The surface this nanobody covers is a stretch of β-sheet, with its adjoining loops and a short helix, on a lipocalin-like domain-containing protein from Aspergillaceae. It mixes aromatic and aliphatic side chains with polar and charged ones. All the structures and binding effects described here are predictions and may be mistaken.

Target sequence: MGSQHDIEQALLGSWSLLEFRSQLQDGGEMFPMGKGARGIINYNPNGRMSVQLQPAVIKKVKETVNDLLAYTGRYSVETKSDGSVMVKHHLELCSWPEEDGSYQSRKVELFENQLVLSSPAPLNVEGIAQRIVLRWQKIE

Starting nanobody: EVQLVESGGGLVQAGGSLRLSCVASGITFRSWLMAWYRQPPGNERDWVATIAGSFTNYADSVKGRFTVSRDNAKNTLYLQMNSLEPEDTATYYCWDFNREIWGQGTLVTVSS

The predicted pose of the binder on its target:
């Protein structure tokens, strides 16, 4: 209870994306959205959140709304029995309409000025699954 | 409730082509960010290609040979694989970033 409250307080505010990466089997890192991916995520005290994500783009290419994922919704924090912390996002209004009403679940790790949101532990049926990692920096 | 189902795998000669499909079941379903991964025999699952909105990106080993695309009307993700090499032999999986679900995989075998 106290640790969950502390996590919820620490999430509050705005964060800018530092990297979006995939960790590979050989220890290498791949950038599925390109190294220049950008984003902002906001967590508010009233239980609402918003995010804007943009893949790396070549400046000369035409811009489209399809290349920006923007959504608003609700969030909640859950501490699992093993002590890991998950944030769940309920997407209510999304620039990609097929995502309206969907849910995301992300593992939360917090370091002073950085937030790491990652895919949950992978299903280990056929081998080691890849991990998607988003690292964010607090905006003051 | 929602399942991803890959299809289109099979045996093909080197230099050949295959088109993989990934279909979501349950609801009208087209996630903004989807990806293809592959698992070669005896190895771990590796990233192959991503589509995010209209943005696409590829692992170096498949650039110029593979094309990821989607047809929102058919709720289907595609991987067009051309100029196949024996090293492309793997089980191919589609993946939905937002819901964090995988398909069951479809086996591609490239013979020399």
């Amino acid at each position: 209870m106290g640790s969950q409250h502390d996590i919820e307080q620490a999430l509050l505010g705005s964060w800018s994306l530092l990297e979006f990466r995939s960790q590979l089997q050989d220890g290498g890192e791949m950038f599925p959205m390109g190294k220049g991916a950008r984003g902002i995520i906001n967590y508010n005290p009233n239980g609402r959140m918003s995010v804007q994500l943009q893949p790396a783009v070549i400046k000369k290419v035409k811009e489209t709304v399809n290349d920006l994922l923007a959504y608003t919704g609700r969030y909640s924090v859950e501490t699992k029995s093993d002590g890991s912390v998950m944030v769940k996002h309920h997407l209510e209004l999304c620039s990609w309409p097929e995502e309206d009403g969907s849910y995301q679940s992300r593992k939360v790790e917090l370091f002073e000025n950085q937030l790491v949101l990652s895919s949950p532990a992978p299903l280990n049926v056929e081998g080691i699954a890849q991990r998607i990692v988003l690292r964010w920096q607090k905006i003051e | 409730e929602v399942q991803l189902v890959e299809s289109g795998g099979g045996l093909v000669q080197a230099g050949g082509s295959l088109r993989l499909s990934c279909v979501a079941s349950g609801i009208t379903f087209r996630s903004w960010l989807m990806a293809w991964y592959r698992q070669p025999p005896g190895n771990e699952r590796d990233w192959v290609a991503t589509i995010a909105g209209s943005f696409t990106n590829y692992a170096d080993s498949v650039k110029g040979r593979f094309t990821v695309s989607r047809d929102n009307a058919k709720n289907t993700l595609y991987l067009q694989m051309n100029s196949l090499e024996p090293e492309d032999t793997a089980t191919y999986y589609c993946w939905d970033f937002n819901r964090e679900i995988w398909g069951q995989g479809t086996l591609v075998t490239v013979s020399s």

Residues are numbered sequentially along each chain, not by an antibody scheme. Mutations are always in the binder, and each variant is built on and compared with the template, the best design so far.

## Variant 1: R30Y

R30Y, in CDR1, leaves predicted binding about level. The arginine lies against target E98 and forms a salt bridge with it. Tyrosine gives up both interactions but keeps the backbone hydrogen bond to target W96. The salt bridge appears dispensable here, and the starting design stays as the template.

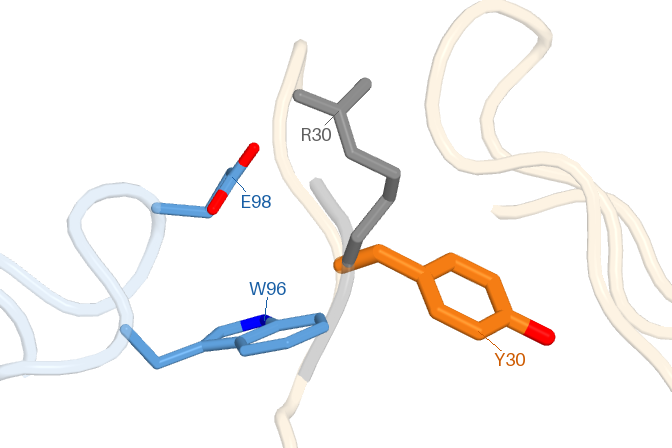
R30Y beside target W96 and E98, with the old side chain in gray, the new one in orange and target residues in blue. Only one of the repeated predictions is pictured each time, with dashes for its possible hydrogen bonds; the text follows the consensus of the predictions, so the two can differ.

## Variant 2: W32M

W32M, also in CDR1, makes a poorer predicted binder. The tryptophan nestles among target M33, P55, D67, L68, L69 and W96, and hydrogen-bonds to the backbone of target N66. With methionine, the complex cannot be modelled reliably. Methionine is hydrophobic too, so what it probably lacks is the broad, rigid ring and its NH donor.

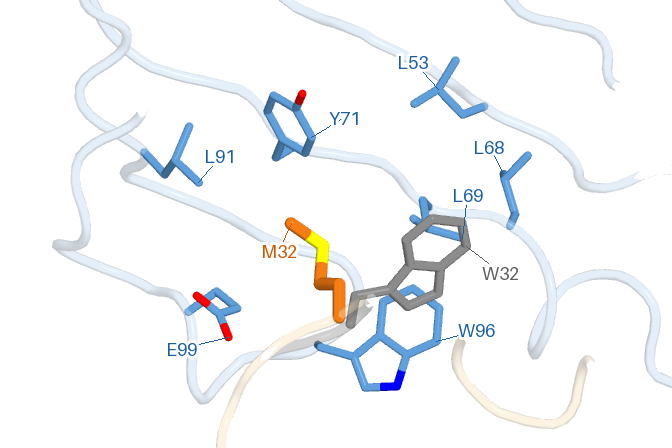
W32M with nearby target residues, including L68, L69 and W96.

## Variant 3: F55L

With F55L in CDR2, the nanobody is a poorer predicted binder. The phenylalanine rests on target M33 and P55, both good partners for an aromatic face. The leucine variant has no dependable placement, so we can only suspect that a smaller, branched side chain covers them less well.

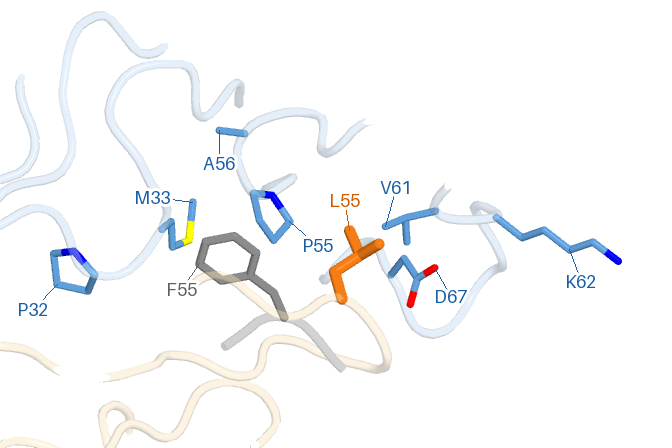
F55L near target P32, M33, P55 and D67.

## Variant 4: R99K

The CDR3 mutation R99K is neither a better nor a poorer predicted binder. Arginine forms a salt bridge with target E99, which lysine only brushes despite carrying the same charge. This ion pair seems to contribute little, as is common when water competes for the charges. The template is unchanged.

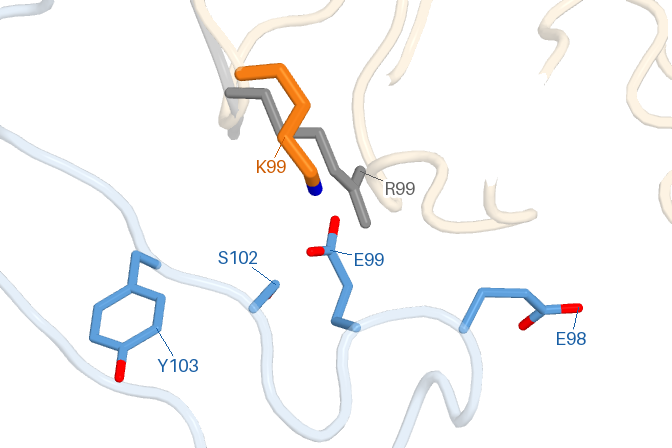
R99K alongside target E98, E99, S102 and Y103.

## Variant 5: A52R

A52R gives a far poorer predicted binder. This CDR2 alanine makes only glancing contact with target P55, N66 and D67, and the arginine variant yields no trustworthy complex. Light contact need not mean spare room: a long, charged side chain may simply not fit.

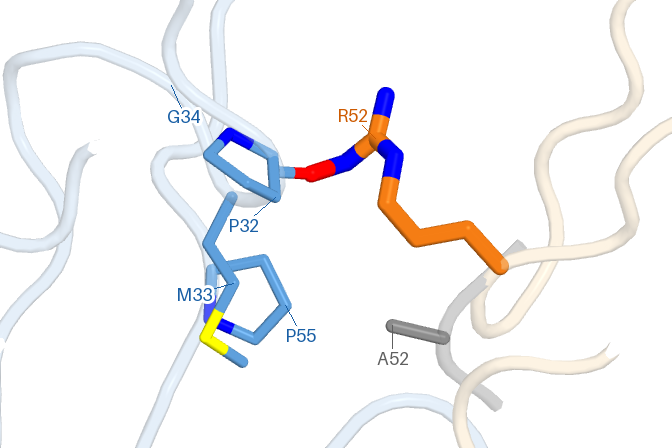
A52R with target P32, M33, G34 and P55.

## Variant 6: A52H+F55V+A59F

Combining A52H+F55V+A59F in CDR2 produces a much poorer predicted binder. The alanine at 52 and the ring at 55 both neighbor target P55, while binder A59 grazes target M30. The variant enlarges both alanines and removes the ring, and its position on the target becomes uncertain. Crowding and lost packing are both plausible, but no single mutation can be blamed.

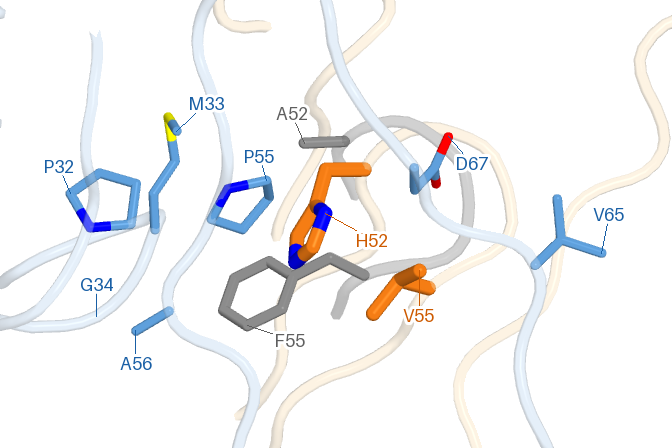
F55V and A52H near target M33, P55 and D67.

## Variant 7: S54T

Predicted binding is essentially unchanged by S54T in CDR2. Threonine retains the hydroxyl and, like serine, hydrogen-bonds to target D67 through both side chain and backbone. Binder F55 adds a backbone hydrogen bond to the same aspartate, without evident benefit. The template keeps its serine.

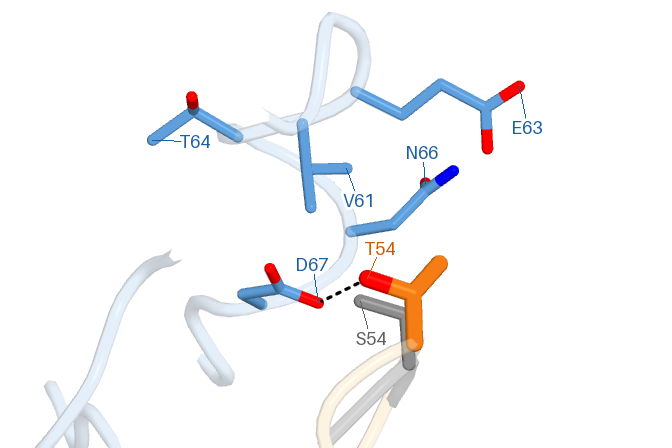
S54T beside target T64, N66 and D67.

## Variant 8: N98T

N98T, in CDR3, is a better predicted binder and becomes the template. Asparagine hydrogen-bonds to target E99, S102 and Q104. Threonine keeps the bond to E99, drops S102 and engages Q104 through a backbone hydrogen bond. Elsewhere, binder F97 gains contact with target L69, while binder R30 loses its backbone bond to target W96 and binder R99 loses its salt bridge.

The contacts do not clearly explain the gain, although CDR3 may settle more comfortably. More hydrogen bonds do not guarantee a better design.

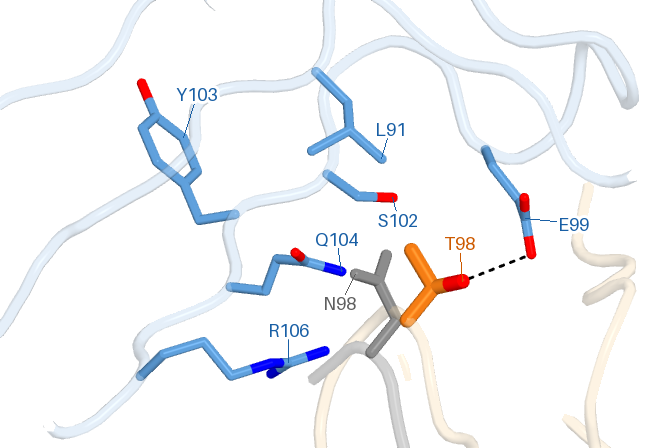
N98T among target E99, S102, Q104 and R106.

## Variant 9: R30N+L33Y+F97W

R30N+L33Y+F97W, spanning CDR1 and CDR3, is a far poorer predicted binder. Asparagine at 30 loses the salt bridge to target E98, and tyrosine at 33 touches target F20 and M33 just as leucine does. Tryptophan at 97 keeps target F20, L53 and R106 but trades L69 for I132 and L134. Binder T98 also loses its backbone bond to target Q104. Enlarging both side chains next to target F20 may crowd that patch, though the mutations cannot be judged separately here.

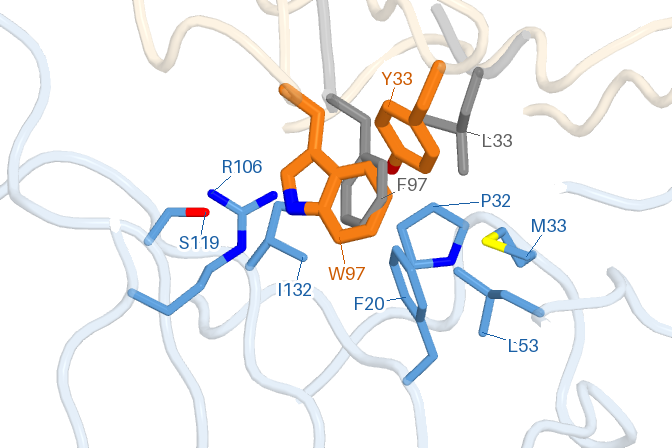
F97W and L33Y near target F20, M33, R106 and I132.

## Variant 10: R30L

On its own, R30L yields a poorer predicted binder. Leucine gives up the arginine's packing against target W96 and E98, along with the salt bridge, and makes only a backbone hydrogen bond to W96. Binder F29 now meets target E98, but in CDR3, F97 loses target L69 and T98 loses its bond to target Q104. Since tyrosine sheds the same salt bridge harmlessly in variant 1, these distant changes may matter more than the charge.

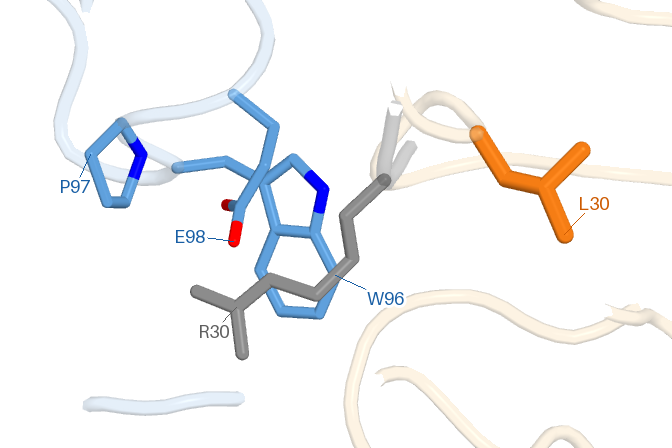
R30L next to target W96, P97 and E98.

## Variant 11: L33A

Trimming CDR1 with L33A makes a poorer predicted binder. Leucine reaches target F20 and M33, whereas alanine only skims M33. Binder F97 picks up target M33 and lets go of L53, L69 and R106. The leucine probably both fills hydrophobic space and helps position its neighbor.

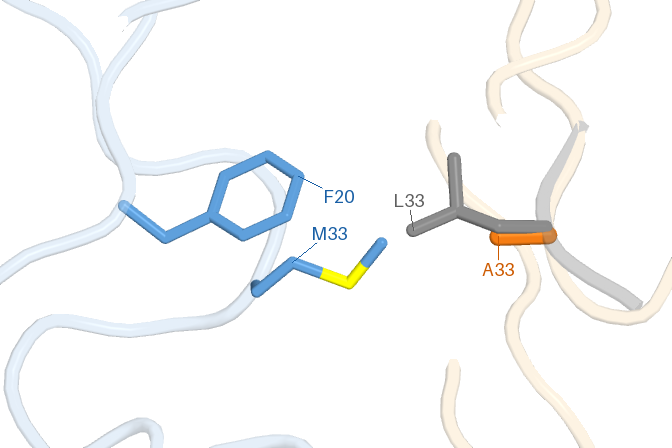
L33A facing target F20 and M33.

## Variant 12: R30Y+W32D+W95Y

The result of R30Y+W32D+W95Y is a much poorer predicted binder. In the template, R30 pairs with target E98, W32 lies among target L68, L69 and W96, and the CDR3 residue W95 contacts target I132. No reliable arrangement emerges for the variant. W32D is the natural suspect, since it puts a small acid into a largely hydrophobic site near target D67 and E99, but it is not tested alone.

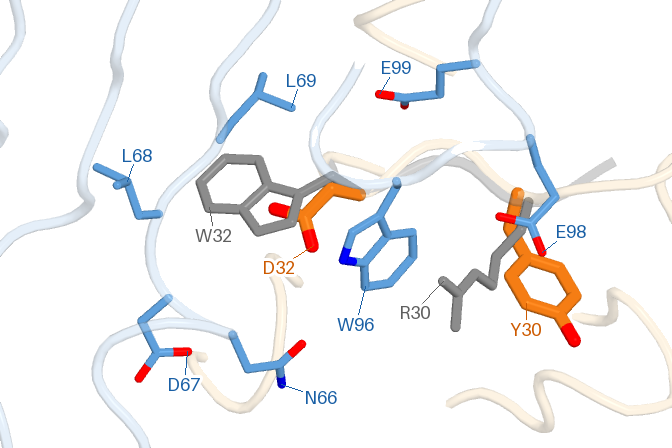
W32D and R30Y laid onto the template's pose, near target D67, L68, L69, W96 and E98.

## Variant 13: F29Y+R30L+M34L

Together, the CDR1 mutations F29Y+R30L+M34L give a better predicted binder, which takes over as the template. F29 has no consistent target contact, but tyrosine lies against target P97 and E98 and makes a backbone hydrogen bond to E99. Leucine at 30 again exchanges the salt bridge for a backbone bond to target W96. Position 34 has no stable contact before or after.

The whole nanobody also shifts. Its framework residue Y37 swaps a hydrogen bond to target S22 for one to Q130 and gains L24. Binder L33 gains target P32, while binder W32 loses target L68 and its backbone bond to E99. Because R30L alone is unfavorable, the gain presumably depends on one or both of its companions.

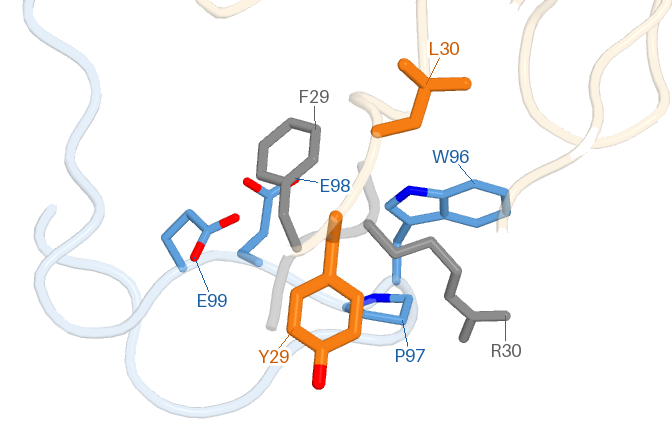
R30L and F29Y along target W96, P97, E98 and E99.

## Variant 14: F55L

On this template, F55L is a poorer predicted binder. Phenylalanine covers target M33, P55 and V57 and makes a backbone hydrogen bond to D67. Leucine touches P55 and D67 but loses M33, V57 and that bond. Binder W32 regains target L68 and binder E100 bonds to target S119, without making up the difference. As in variant 3, the ring's larger surface seems to matter.

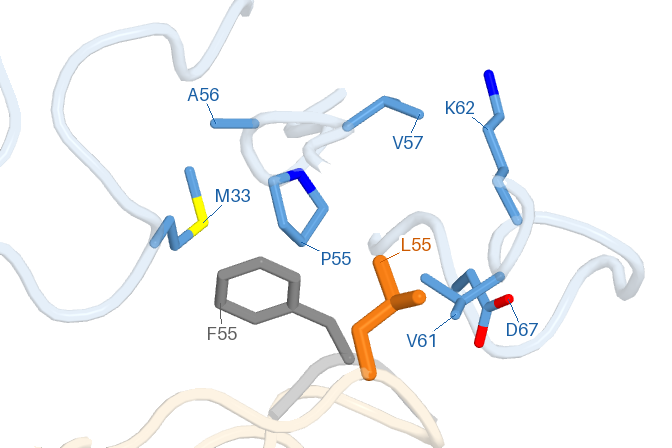
F55L with target M33, P55, V57 and D67.

## Variant 15: F97W

F97W alone makes a far poorer predicted binder. In the shifted pose, this CDR3 phenylalanine contacts target S22, M30, P32 and I132. Tryptophan keeps only I132 of these and meets R106 instead. The framework suffers too: Y37 loses target L24, R45 loses target I128, and E44 comes near the like charge of target D26. The larger ring apparently cannot sit in the same place and disturbs the surrounding fit.

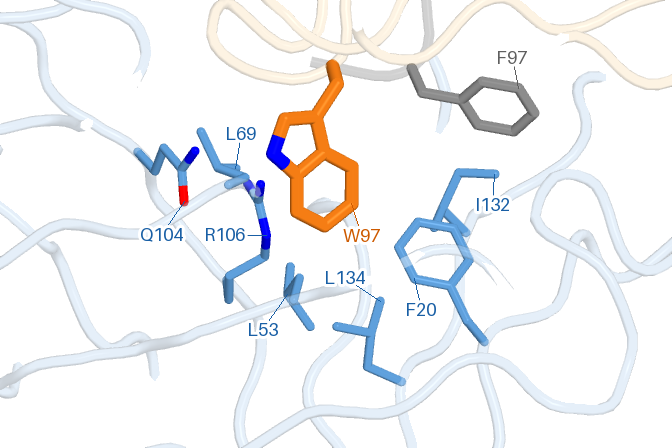
F97W among target F20, L53, R106 and I132.

## Variant 16: Y29F+L30R+T98N

Y29F+L30R+T98N is a much poorer predicted binder. It restores the starting sequence except for M34L. Arginine at 30 recovers its salt bridge with target E98, and asparagine at 98 hydrogen-bonds to target E99 and Q104, but position 29 loses its hold. The pose shifts, costing binder L33 its contact with target P32 and binder Y37 its contacts with target L24 and Q130. M34L by itself evidently does not sustain the earlier gains.

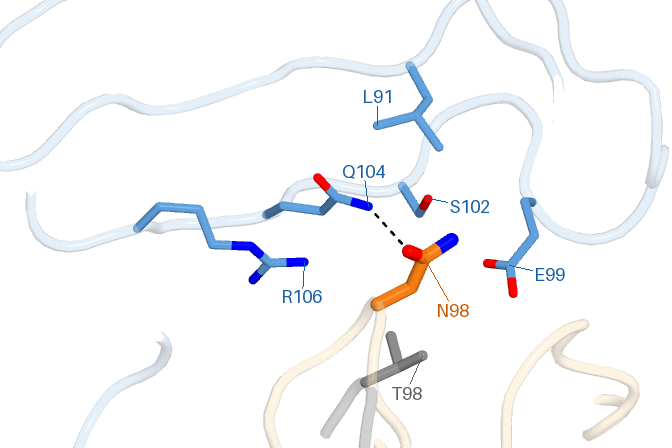
T98N near target E99, S102, Q104 and R106.

## Variant 17: T98K

With T98K, the design is a better predicted binder, and the mutation is kept. Threonine by now makes only faint contact with target Q104. Lysine lies along target E99 and Q104, forms a salt bridge with E99, and hydrogen-bonds to S102 and the backbone of Y103. Binder W32 gains target D67 and L68, and binder E100 bonds to target S119, although binder Y29 loses target P97. Lysine's length probably lets its amine reach a cluster of oxygens, combining charge pairing with hydrogen bonding.

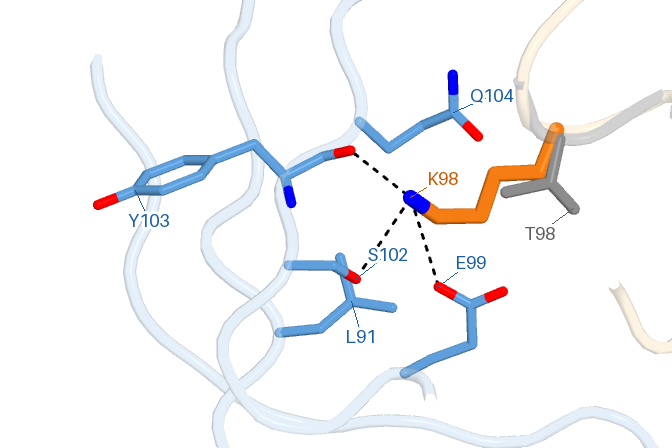
T98K with target E99, S102, Y103 and Q104.

## What the target wants

The best design is variant 17, which differs from the start by F29Y+R30L+M34L+N98K. It is a far better predicted binder than the starting nanobody, and its interface is modelled with confidence.

Final sequence: EVQLVESGGGLVQAGGSLRLSCVASGITYLSWLLAWYRQPPGNERDWVATIAGSFTNYADSVKGRFTVSRDNAKNTLYLQMNSLEPEDTATYYCWDFKREIWGQGTLVTVSS

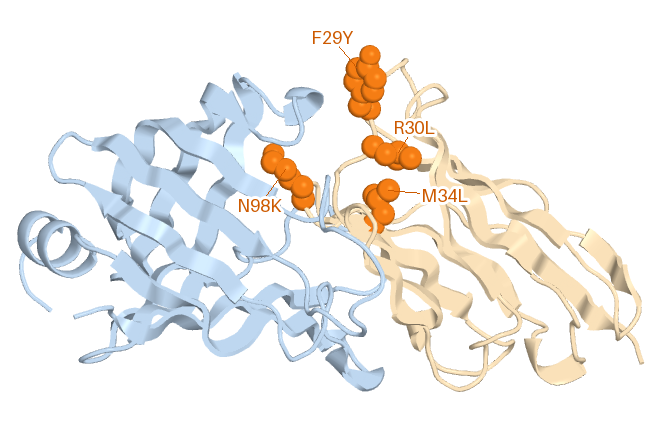
The final complex, with the target in pale blue, the binder in pale orange and the side chains that differ from the start as orange spheres.

The predictions favor a hydrophobic center with closely matched shapes. In the binder, that means tryptophan at 32 against target L68, L69 and W96, leucine at 33 against target F20 and M33, phenylalanine at 55 over target M33 and P55, and phenylalanine at 97 against target M30, P32 and I132. Binder Y37 extends the interface to target L24 and Q130, though it is never varied.

Around this center, they favor lysine at 98 for target E99, S102 and Y103. Serine and threonine at 54 serve target D67 about equally. Tyrosine at 29, beside target E98, is favored as part of a set with leucines at 30 and 34. The starting salt bridges from binder positions 30 and 99 appear optional.

The predictions argue against smaller side chains at binder positions 32, 33 and 55, tryptophan at 97, bulk at 52, and leucine at 30 without its accompanying mutations.